# Binding the loops and strands of a BPL/LPL catalytic domain

The binder covers a stretch of β-strands and the loops and short helical segments around them, on a BPL/LPL catalytic domain-containing protein from Bacillota. Nonpolar side chains and glycines share this surface with several arginines and acidic residues. The binder is an 82-residue helical miniprotein that meets it mainly through its second helix.

Target sequence: MQIQPLPYDAIALERFRREGPFIWLWEPERTEAVLGAGTPETDVDLARCAADGVPVYRRRGGGGAVVLAPGCLVITAAYEASRRRFPTQWIGPIAEAVARALRGLGLRDAQVRGMGDVALGDRKVLGSSLYANREVALYQGSLLVDPDLSLLARYLPHPSREPDYRRGRSHAEFLTSLVREGYRGDREALRAALVAELRRV

Starting binder: MSEEVKKEMEELQKQLDELMEKFKKGEVSYEEAYEKFALYIYNHAQGLLERGVTTKQLYEMFAKPFFEEAEEENRRQKRRRQ

Backbone model:
Amino acid sequence: MQIQPLPYDAIALERFRREGPFIWLWEPERTEAVLGAGTPETDVDLARCAADGVPVYRRRGGGGAVVLAPGCLVITAAYEASRRRFPTQWIGPIAEAVARALRGLGLRDAQVRGMGDVALGDRKVLGSSLYANREVALYQGSLLVDPDLSLLARYLPHPSREPDYRRGRSHAEFLTSLVREGYRGDREALRAALVAELRRV
Amino acid sequence: MSEEVKKEMEELQKQLDELMEKFKKGEVSYEEAYEKFALYIYNHAQGLLERGVTTKQLYEMFAKPFFEEAEEENRRQKRRRQ
């Protein structure tokens, strides 16, 4: 089976070409599996995805495999690459912007962990990916607001590479969601807080 | 420096050396070299940062030397075309 390019990359890159920098927050309408650039196909259970009709894509940005599903809030943010001398300088400030937004909404233990993860305590709620060329830094992150976390365990084997703070934990032990950790706020307040912080990056 | 850090740095340096060689041979463009550099650094950085390598060290060890050489080679390639 030939894994197709992630359609959201093309949409985001065309939007950047047309409009310049932007922040786009969106919720997936269906379950999809996405491999990062350079990530082995074995980081997604391709057979189970095929059996359940779950599409599998490969994105242009680095990082590991993720499942996008209803209840995730995807952050797609495009910045002019020239604002930072090297592409490696983008992911940290963006992840910190998300952590600040979450802390301001009462999730006071939100912090950046690993390479661009945001965690509540030692459990992950955001994974990040970056694609960069000389014109654009395209960030994409999947914030676990209230997805069915069992979907990640179903389609993602234990990853081939993991951050140290994961310490070998299963998906059920490592991942959480904002709602599971007690977030009860307005979803529009969440979106507004994220946009406000991401604009300052 | 741990053995895991040394191995990760060696793998990254090998990828960057191969990328620079392709760029010098004209097999990839400067744009493609920039994109691949960003990808290689990003995919190795998680393990390195968690093991105590700083973003300043990644810049000084990998980003600065790569782009200084790439910029010089890019100027050299432009001069050959004139």

The structures, and every verdict on whether a change strengthens, weakens or preserves binding, come from computation rather than measurement. Each trial modifies the best design so far, called the incumbent, and is compared with it.

## Trial 1: Y34→F

Following Y34→F, predicted binding to the target is greatly reduced. In the starting design, Y34 on binder helix 2 rests against target P87, A132, N133 and R134. Phenylalanine keeps the ring, yet the variant cannot be placed on the target with confidence. The missing hydroxyl seems to matter, although no hydrogen bond from it is evident.

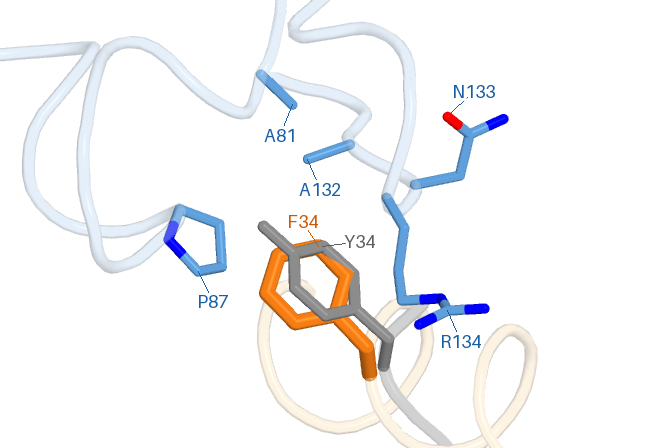
Y34→F laid onto the earlier design's pose near target P87, A132, N133 and R134, with the old side chain gray, the new one orange and target residues blue. The close-ups each come from a single predicted structure, whose polar contacts are dashed; the text goes by what most predictions agree on, which may be fewer bonds.

## Trial 2: Y34→E and A38→F

The Y34→E, A38→F variant's computed affinity falls sharply, and its position on the target is uncertain. Binder Y34 and A38, a helical turn apart, both touch target P87 in the incumbent. Glutamate gives up the aromatic surface, while phenylalanine may crowd the space that alanine occupies. Either could be responsible.

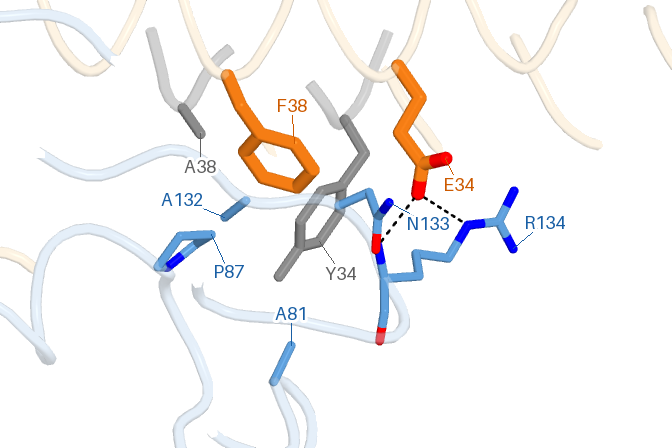
Y34→E and A38→F with target P87, A132, N133 and R134.

## Trial 3: Q46→M and L49→M

If Q46→M and L49→M were made, binding would probably be little affected. On helix 2, M46 lies against target M115 and P163 just as the glutamine does, and M49 settles onto M115, which the leucine only grazes. Flexible nonpolar chains suit these partners, but the added contact brings no clear benefit, and the incumbent stays.

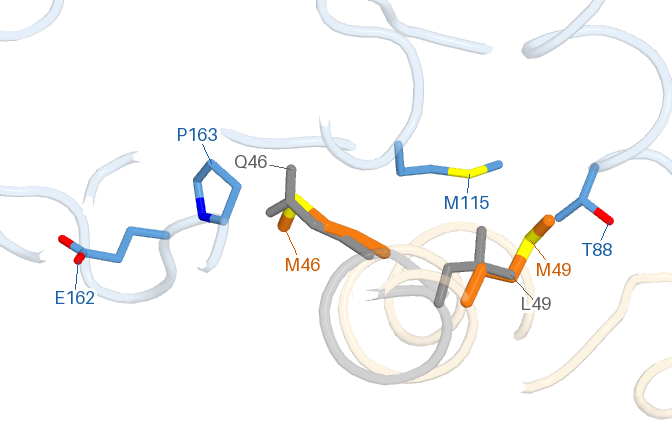
Q46→M and L49→M with target T88, M115, E162 and P163.

## Trial 4: E50→R

With E50→R, modelled binding weakens. Binder E50, near the end of helix 2, contacts target G114, P163 and D164 and hydrogen-bonds to the D164 backbone. It also lies close to that aspartate's negative charge, so a charge reversal looks attractive, but the arginine variant yields no reliable complex. Losing the backbone bond may cost more than relieving the repulsion gains.

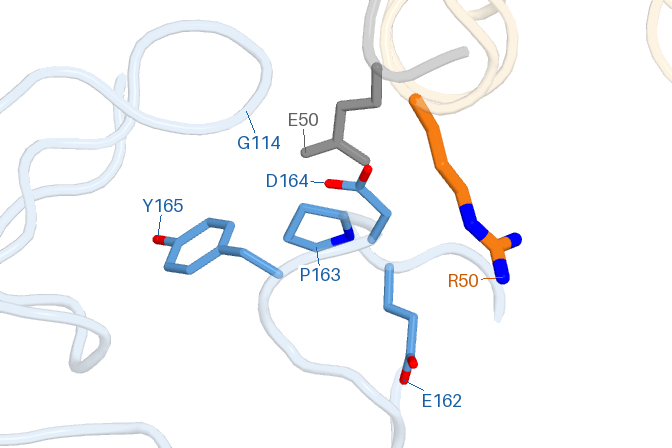
E50→R with target G114, P163 and D164.

## Trial 5: Y59→H

Due to Y59→H, the predicted interaction is strongly reinforced. Y59 on binder helix 3 leans on target F86. Histidine keeps that contact and also meets Q89, while binder L49 comes to rest on target M115. A smaller ring with polar nitrogens plausibly fits better between an aromatic and an amide neighbour. This variant becomes the incumbent.

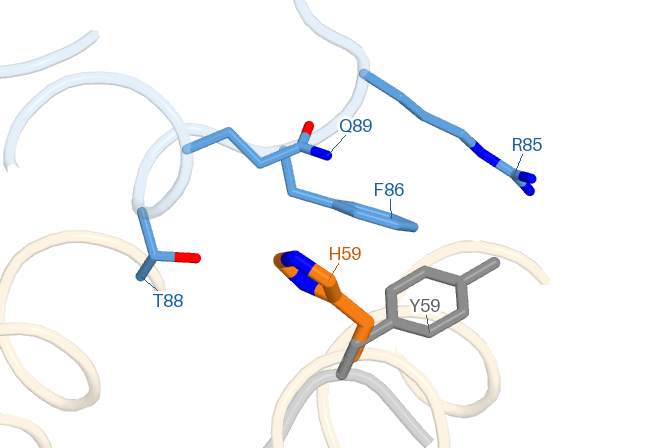
Y59→H with target R85, F86, T88 and Q89.

## Trial 6: Y34→H and R51→N

Following Y34→H and R51→N, binding is predicted to be much poorer, and no dependable binding geometry emerges. Histidine offers a smaller ring to target P87 and the A132–R134 stretch. At the other end of helix 2, neutral asparagine cannot reproduce the salt bridge between binder R51 and target D164. The cost cannot be divided between the changes.

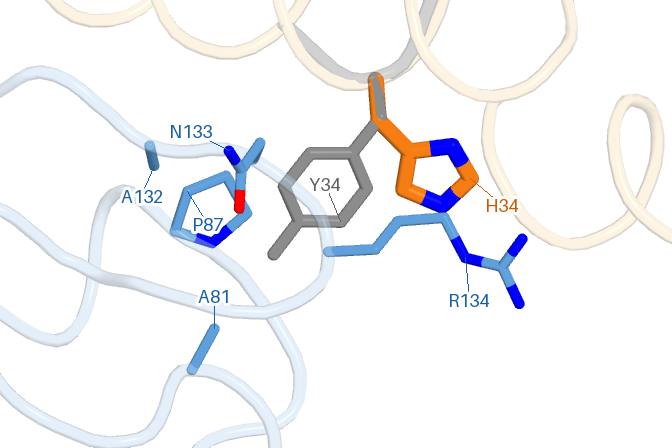
Y34→H laid onto the earlier design's pose near target P87, A132, N133 and R134.

## Trial 7: Y42→F and E50→T

The Y42→F, E50→T variant's predicted affinity is roughly maintained. Binder Y42, midway along helix 2, nestles among target G62, G63, I91, M115, S129 and L130 and hydrogen-bonds to the S128 backbone. Phenylalanine loses the bond but keeps the packing. T50 preserves the bond to the target D164 backbone without a repelling charge, though it leaves P163.

Elsewhere, binder Q46 gains a hydrogen bond to target D117, and the R51 salt bridge to D164 disappears. Gains and losses may cancel, and neither change is kept.

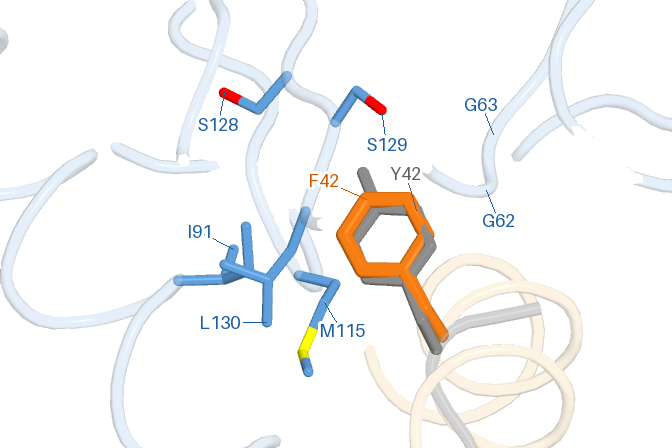
Y42→F with target G62, G63, I91, M115 and S128–L130.

## Trial 8: A45→F and R51→Y

If A45→F and R51→Y were made, binding would probably be severely compromised. On helix 2, F45 touches target M115 as the alanine does, so its bulk finds no new partner. Y51 forfeits the salt bridge to target D164 and makes no lasting contact. Binder E50 gains a bond to the target G114 backbone, but Y42 leaves L130. Trial 7 tolerates losing the same salt bridge, so crowding at position 45 may contribute.

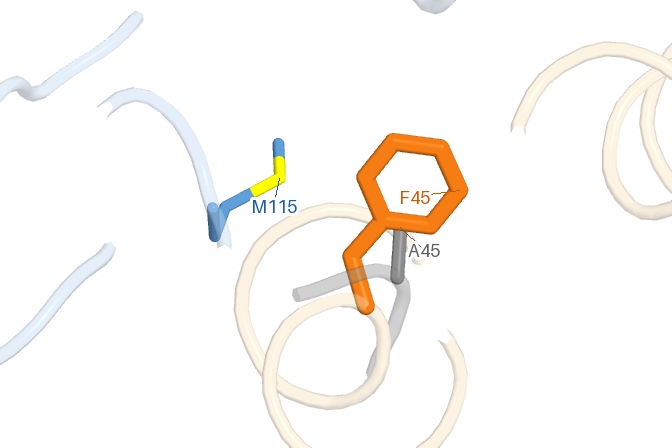
A45→F with target M115.

## Trial 9: Y34→N

With Y34→N, computed binding weakens greatly, and the binder has no well-defined placement. Asparagine can form hydrogen bonds but is too short to cover target P87 and A132–R134 as tyrosine does. Read alongside trial 1, this suggests that neither a ring alone nor polarity alone suffices here.

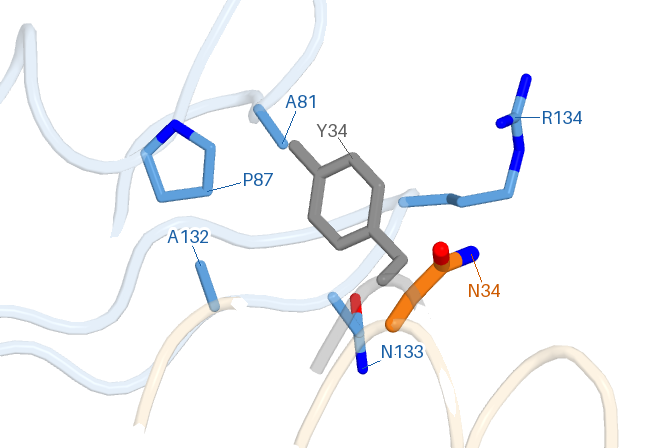
Y34→N with target P87, A132, N133 and R134.

## Trial 10: I41→G and Q57→E

Due to I41→G and Q57→E, the modelled interaction is reinforced. I41 on helix 2 presses against target T88, which glycine scarcely reaches. Binder F37 now meets T88, while Y42 loses contact with target L130. Position 57 on helix 3 has no persistent target contact as either residue.

Removing bulk may let the helix settle differently, or the added negative charge may suit the arginine-rich surface from a distance. The trial cannot separate these explanations, and both changes enter the incumbent.

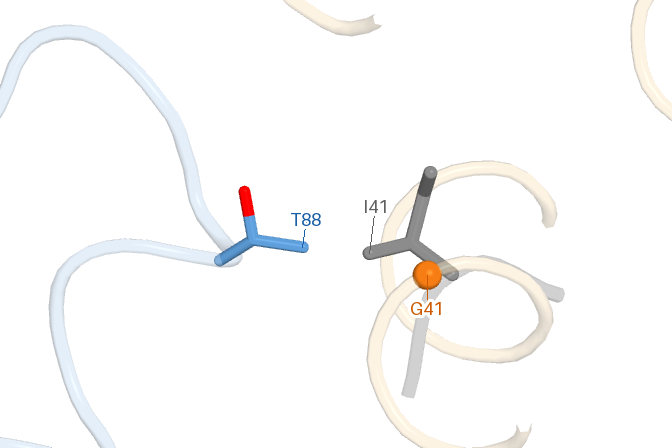
I41→G with target T88.

## Trial 11: T55→D

Following T55→D, predicted binding is reduced. Neither threonine nor aspartate at this helix 3 position holds a contact with the target, so the new charge has no partner. Binder E50 picks up target G114, while Q46 loses a hydrogen bond to the target M115 backbone. These indirect shifts explain the decline only weakly.

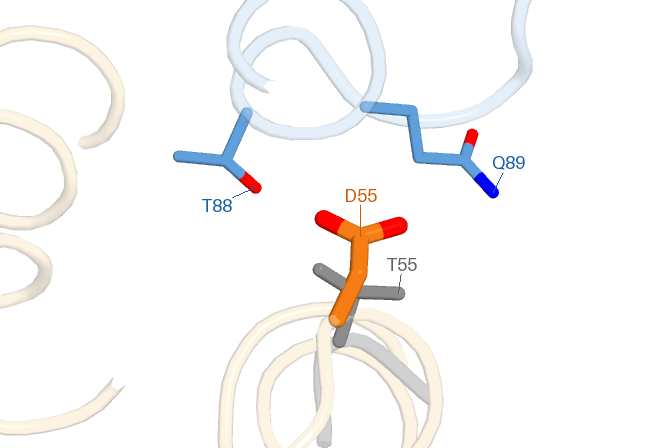
T55→D with target T88 and Q89.

## Trial 12: Y30→I and G47→A

The Y30→I, G47→A variant's expected affinity decreases steeply. Y30, at the start of helix 2, lies against target R134, where a broad ring suits the long arginine side chain. Isoleucine hardly reaches it. Farther along the helix, A47 brushes target R161, where glycine has no stable contact. Binder Y42 also loses target S129, and Q46 its bond to the M115 backbone.

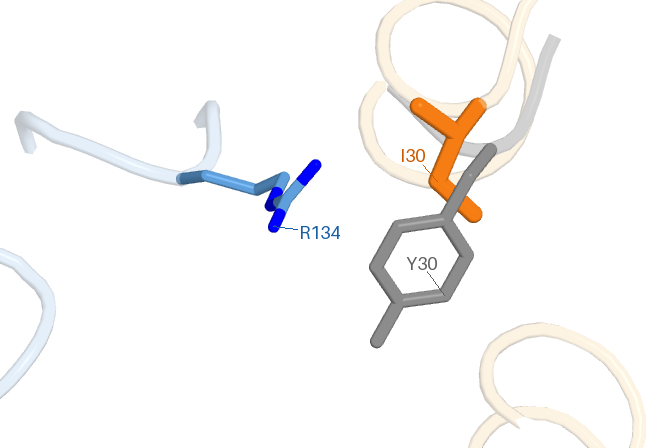
Y30→I with target R134.

## Trial 13: Y30→I

If Y30→I were made alone, binding would probably be badly compromised. Isoleucine again only skims target R134, and the same Y42 and Q46 contacts vanish. Binder H59 also leaves target Q89, although E50 gains G114. G47→A is therefore not needed for a large predicted loss. In this binding geometry, the shorter, branched side chain appears unable to stand in for the ring.

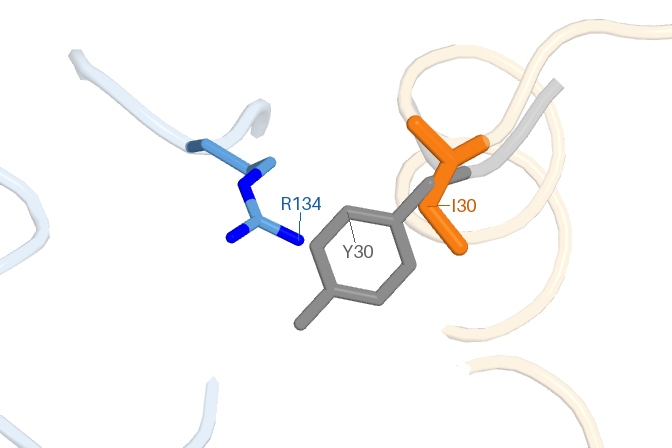
Y30→I with target R134.

## Trial 14: Q46→E and R51→K

With Q46→E and R51→K, predicted binding weakens. In the incumbent, Q46 on helix 2 hydrogen-bonds to the backbone of target R113 and M115. Glutamate lacks the amide donor, loses those bonds and brings a negative charge near target D117, though it still contacts M115 and P163. Binder Y42 also leaves target S129. Because K51 retains the salt bridge to target D164, E46 is the likelier cause, but it is not tested alone.

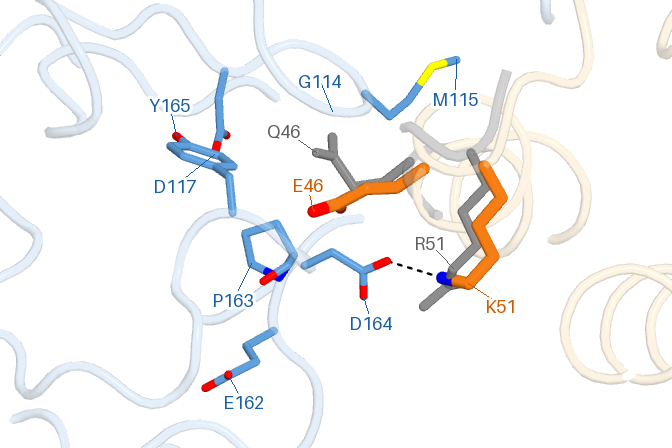
Q46→E and R51→K with target M115, D117, P163 and D164.

## Trial 15: E31→Q

Due to E31→Q, the computed interaction is seriously undermined. E31, early in helix 2, forms a salt bridge with target R134. Glutamine still lies against R134, hydrogen-bonds to its backbone and touches N133, while binder Y42 loses target S129. Since the two side chains are nearly the same shape, the result points to the charge as the valuable feature.

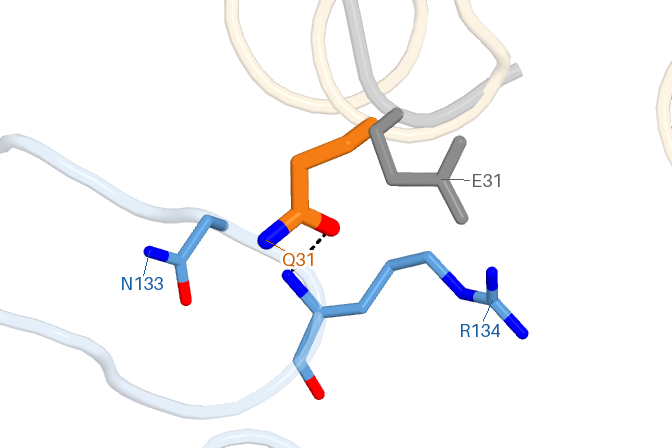
E31→Q with target N133 and R134.

## Trial 16: Y30→I and T55→D

Following Y30→I and T55→D together, predicted binding is enhanced, although each change alone lowers it in the same incumbent. The binder shifts on the target. I30 now packs against target R134 in place of the tyrosine, and D55 contacts and hydrogen-bonds to target T88, where the threonine has no partner. Binder Y34 trades target P87 and A132 for R85, F37 moves from T88 to F86, and L12 on helix 1 also reaches F86.

The new position apparently supplies each substituted residue with a partner that it cannot properly reach in the old one. The gain belongs to the pair, and both changes join the incumbent.

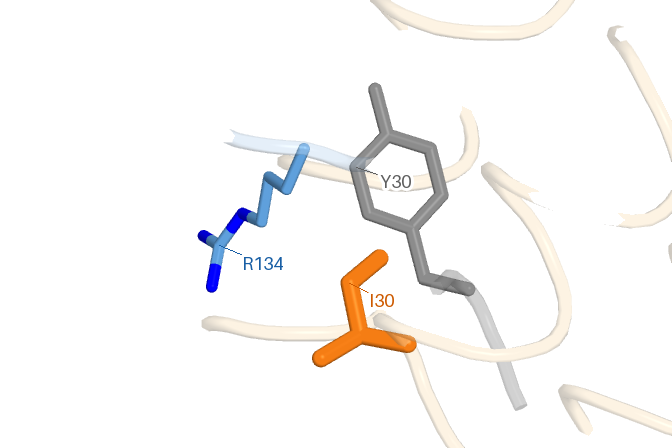
Y30→I with target R134.

## Trial 17: Y42→Q and H59→T

The Y42→Q, H59→T variant's modelled affinity is about the same as the incumbent's. Q42 keeps target G62, P87, I91 and L130, gives up G63, M115 and S129, and moves its backbone hydrogen bond from S128 to L130. On helix 3, T59 touches and hydrogen-bonds to target Q89, as histidine does in the shifted complex. Retained polar contacts may offset the lost packing. Neither change is adopted.

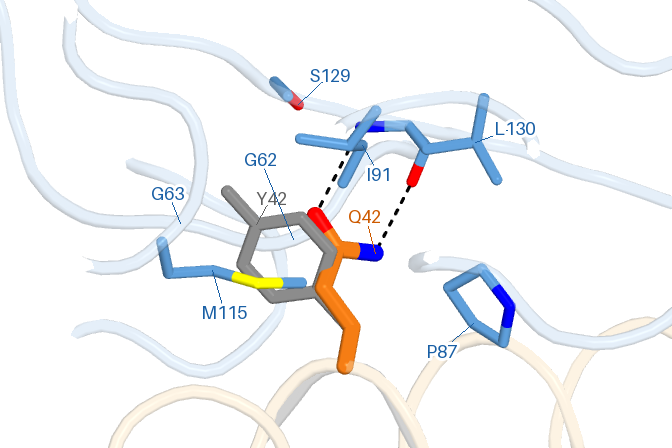
Y42→Q with target G62, G63, P87, I91, M115, S129 and L130.

## The resulting design

The best design is that of trial 16, carrying Y30→I, I41→G, T55→D, Q57→E and Y59→H. It is predicted to bind far better than the starting binder, with a confidently modelled interface.

Final binder: MSEEVKKEMEELQKQLDELMEKFKKGEVSIEEAYEKFALYGYNHAQGLLERGVTDKELHEMFAKPFFEEAEEENRRQKRRRQ

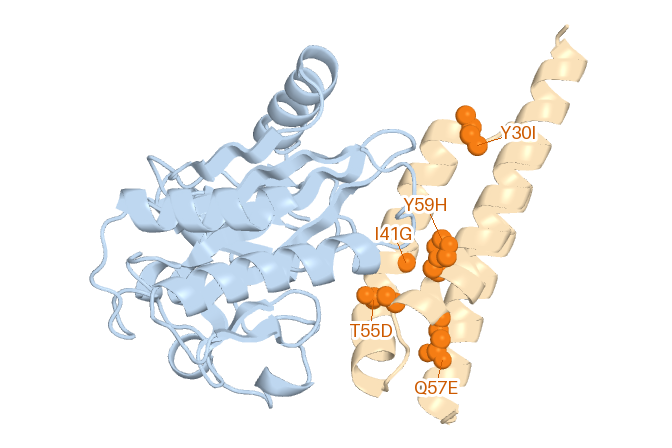
The whole final complex, with the target pale blue, the binder pale orange and side chains that differ from the start shown as orange spheres.

## What this target asks of a binder

The predictions favor a helix anchored at the target's R134 loop by an acid at binder position 31 and tyrosine at 34. Every variant lacking Y34 fares much worse, though all were tried before the binder shifted. Position 30 needs a side chain that reaches R134: tyrosine in the original geometry, or isoleucine when paired with D55, which bonds to target T88.

In mid-helix, binder Y42 packs broadly around target I91, M115 and L130, but phenylalanine and glutamine are each tolerated alongside a second change. Paired trials lean toward small residues at 41 and 45 and a neutral one at 46. Near target D164, the models favor a backbone hydrogen-bond partner at 50, either glutamate or threonine, with R51 supplying a salt bridge. On helix 3, they favor a compact polar residue at 59 facing target Q89, while binder L12, F37, L58 and F62 cover target F86. Binder E35 pairs with target R60 in both the starting and final models but remains untested.

The predictions argue against neutralizing E31, replacing Y34, placing arginine at 50, or introducing I30 or D55 alone. More tentatively, they disfavor bulk at 45 and an acid at 46, beside target D117.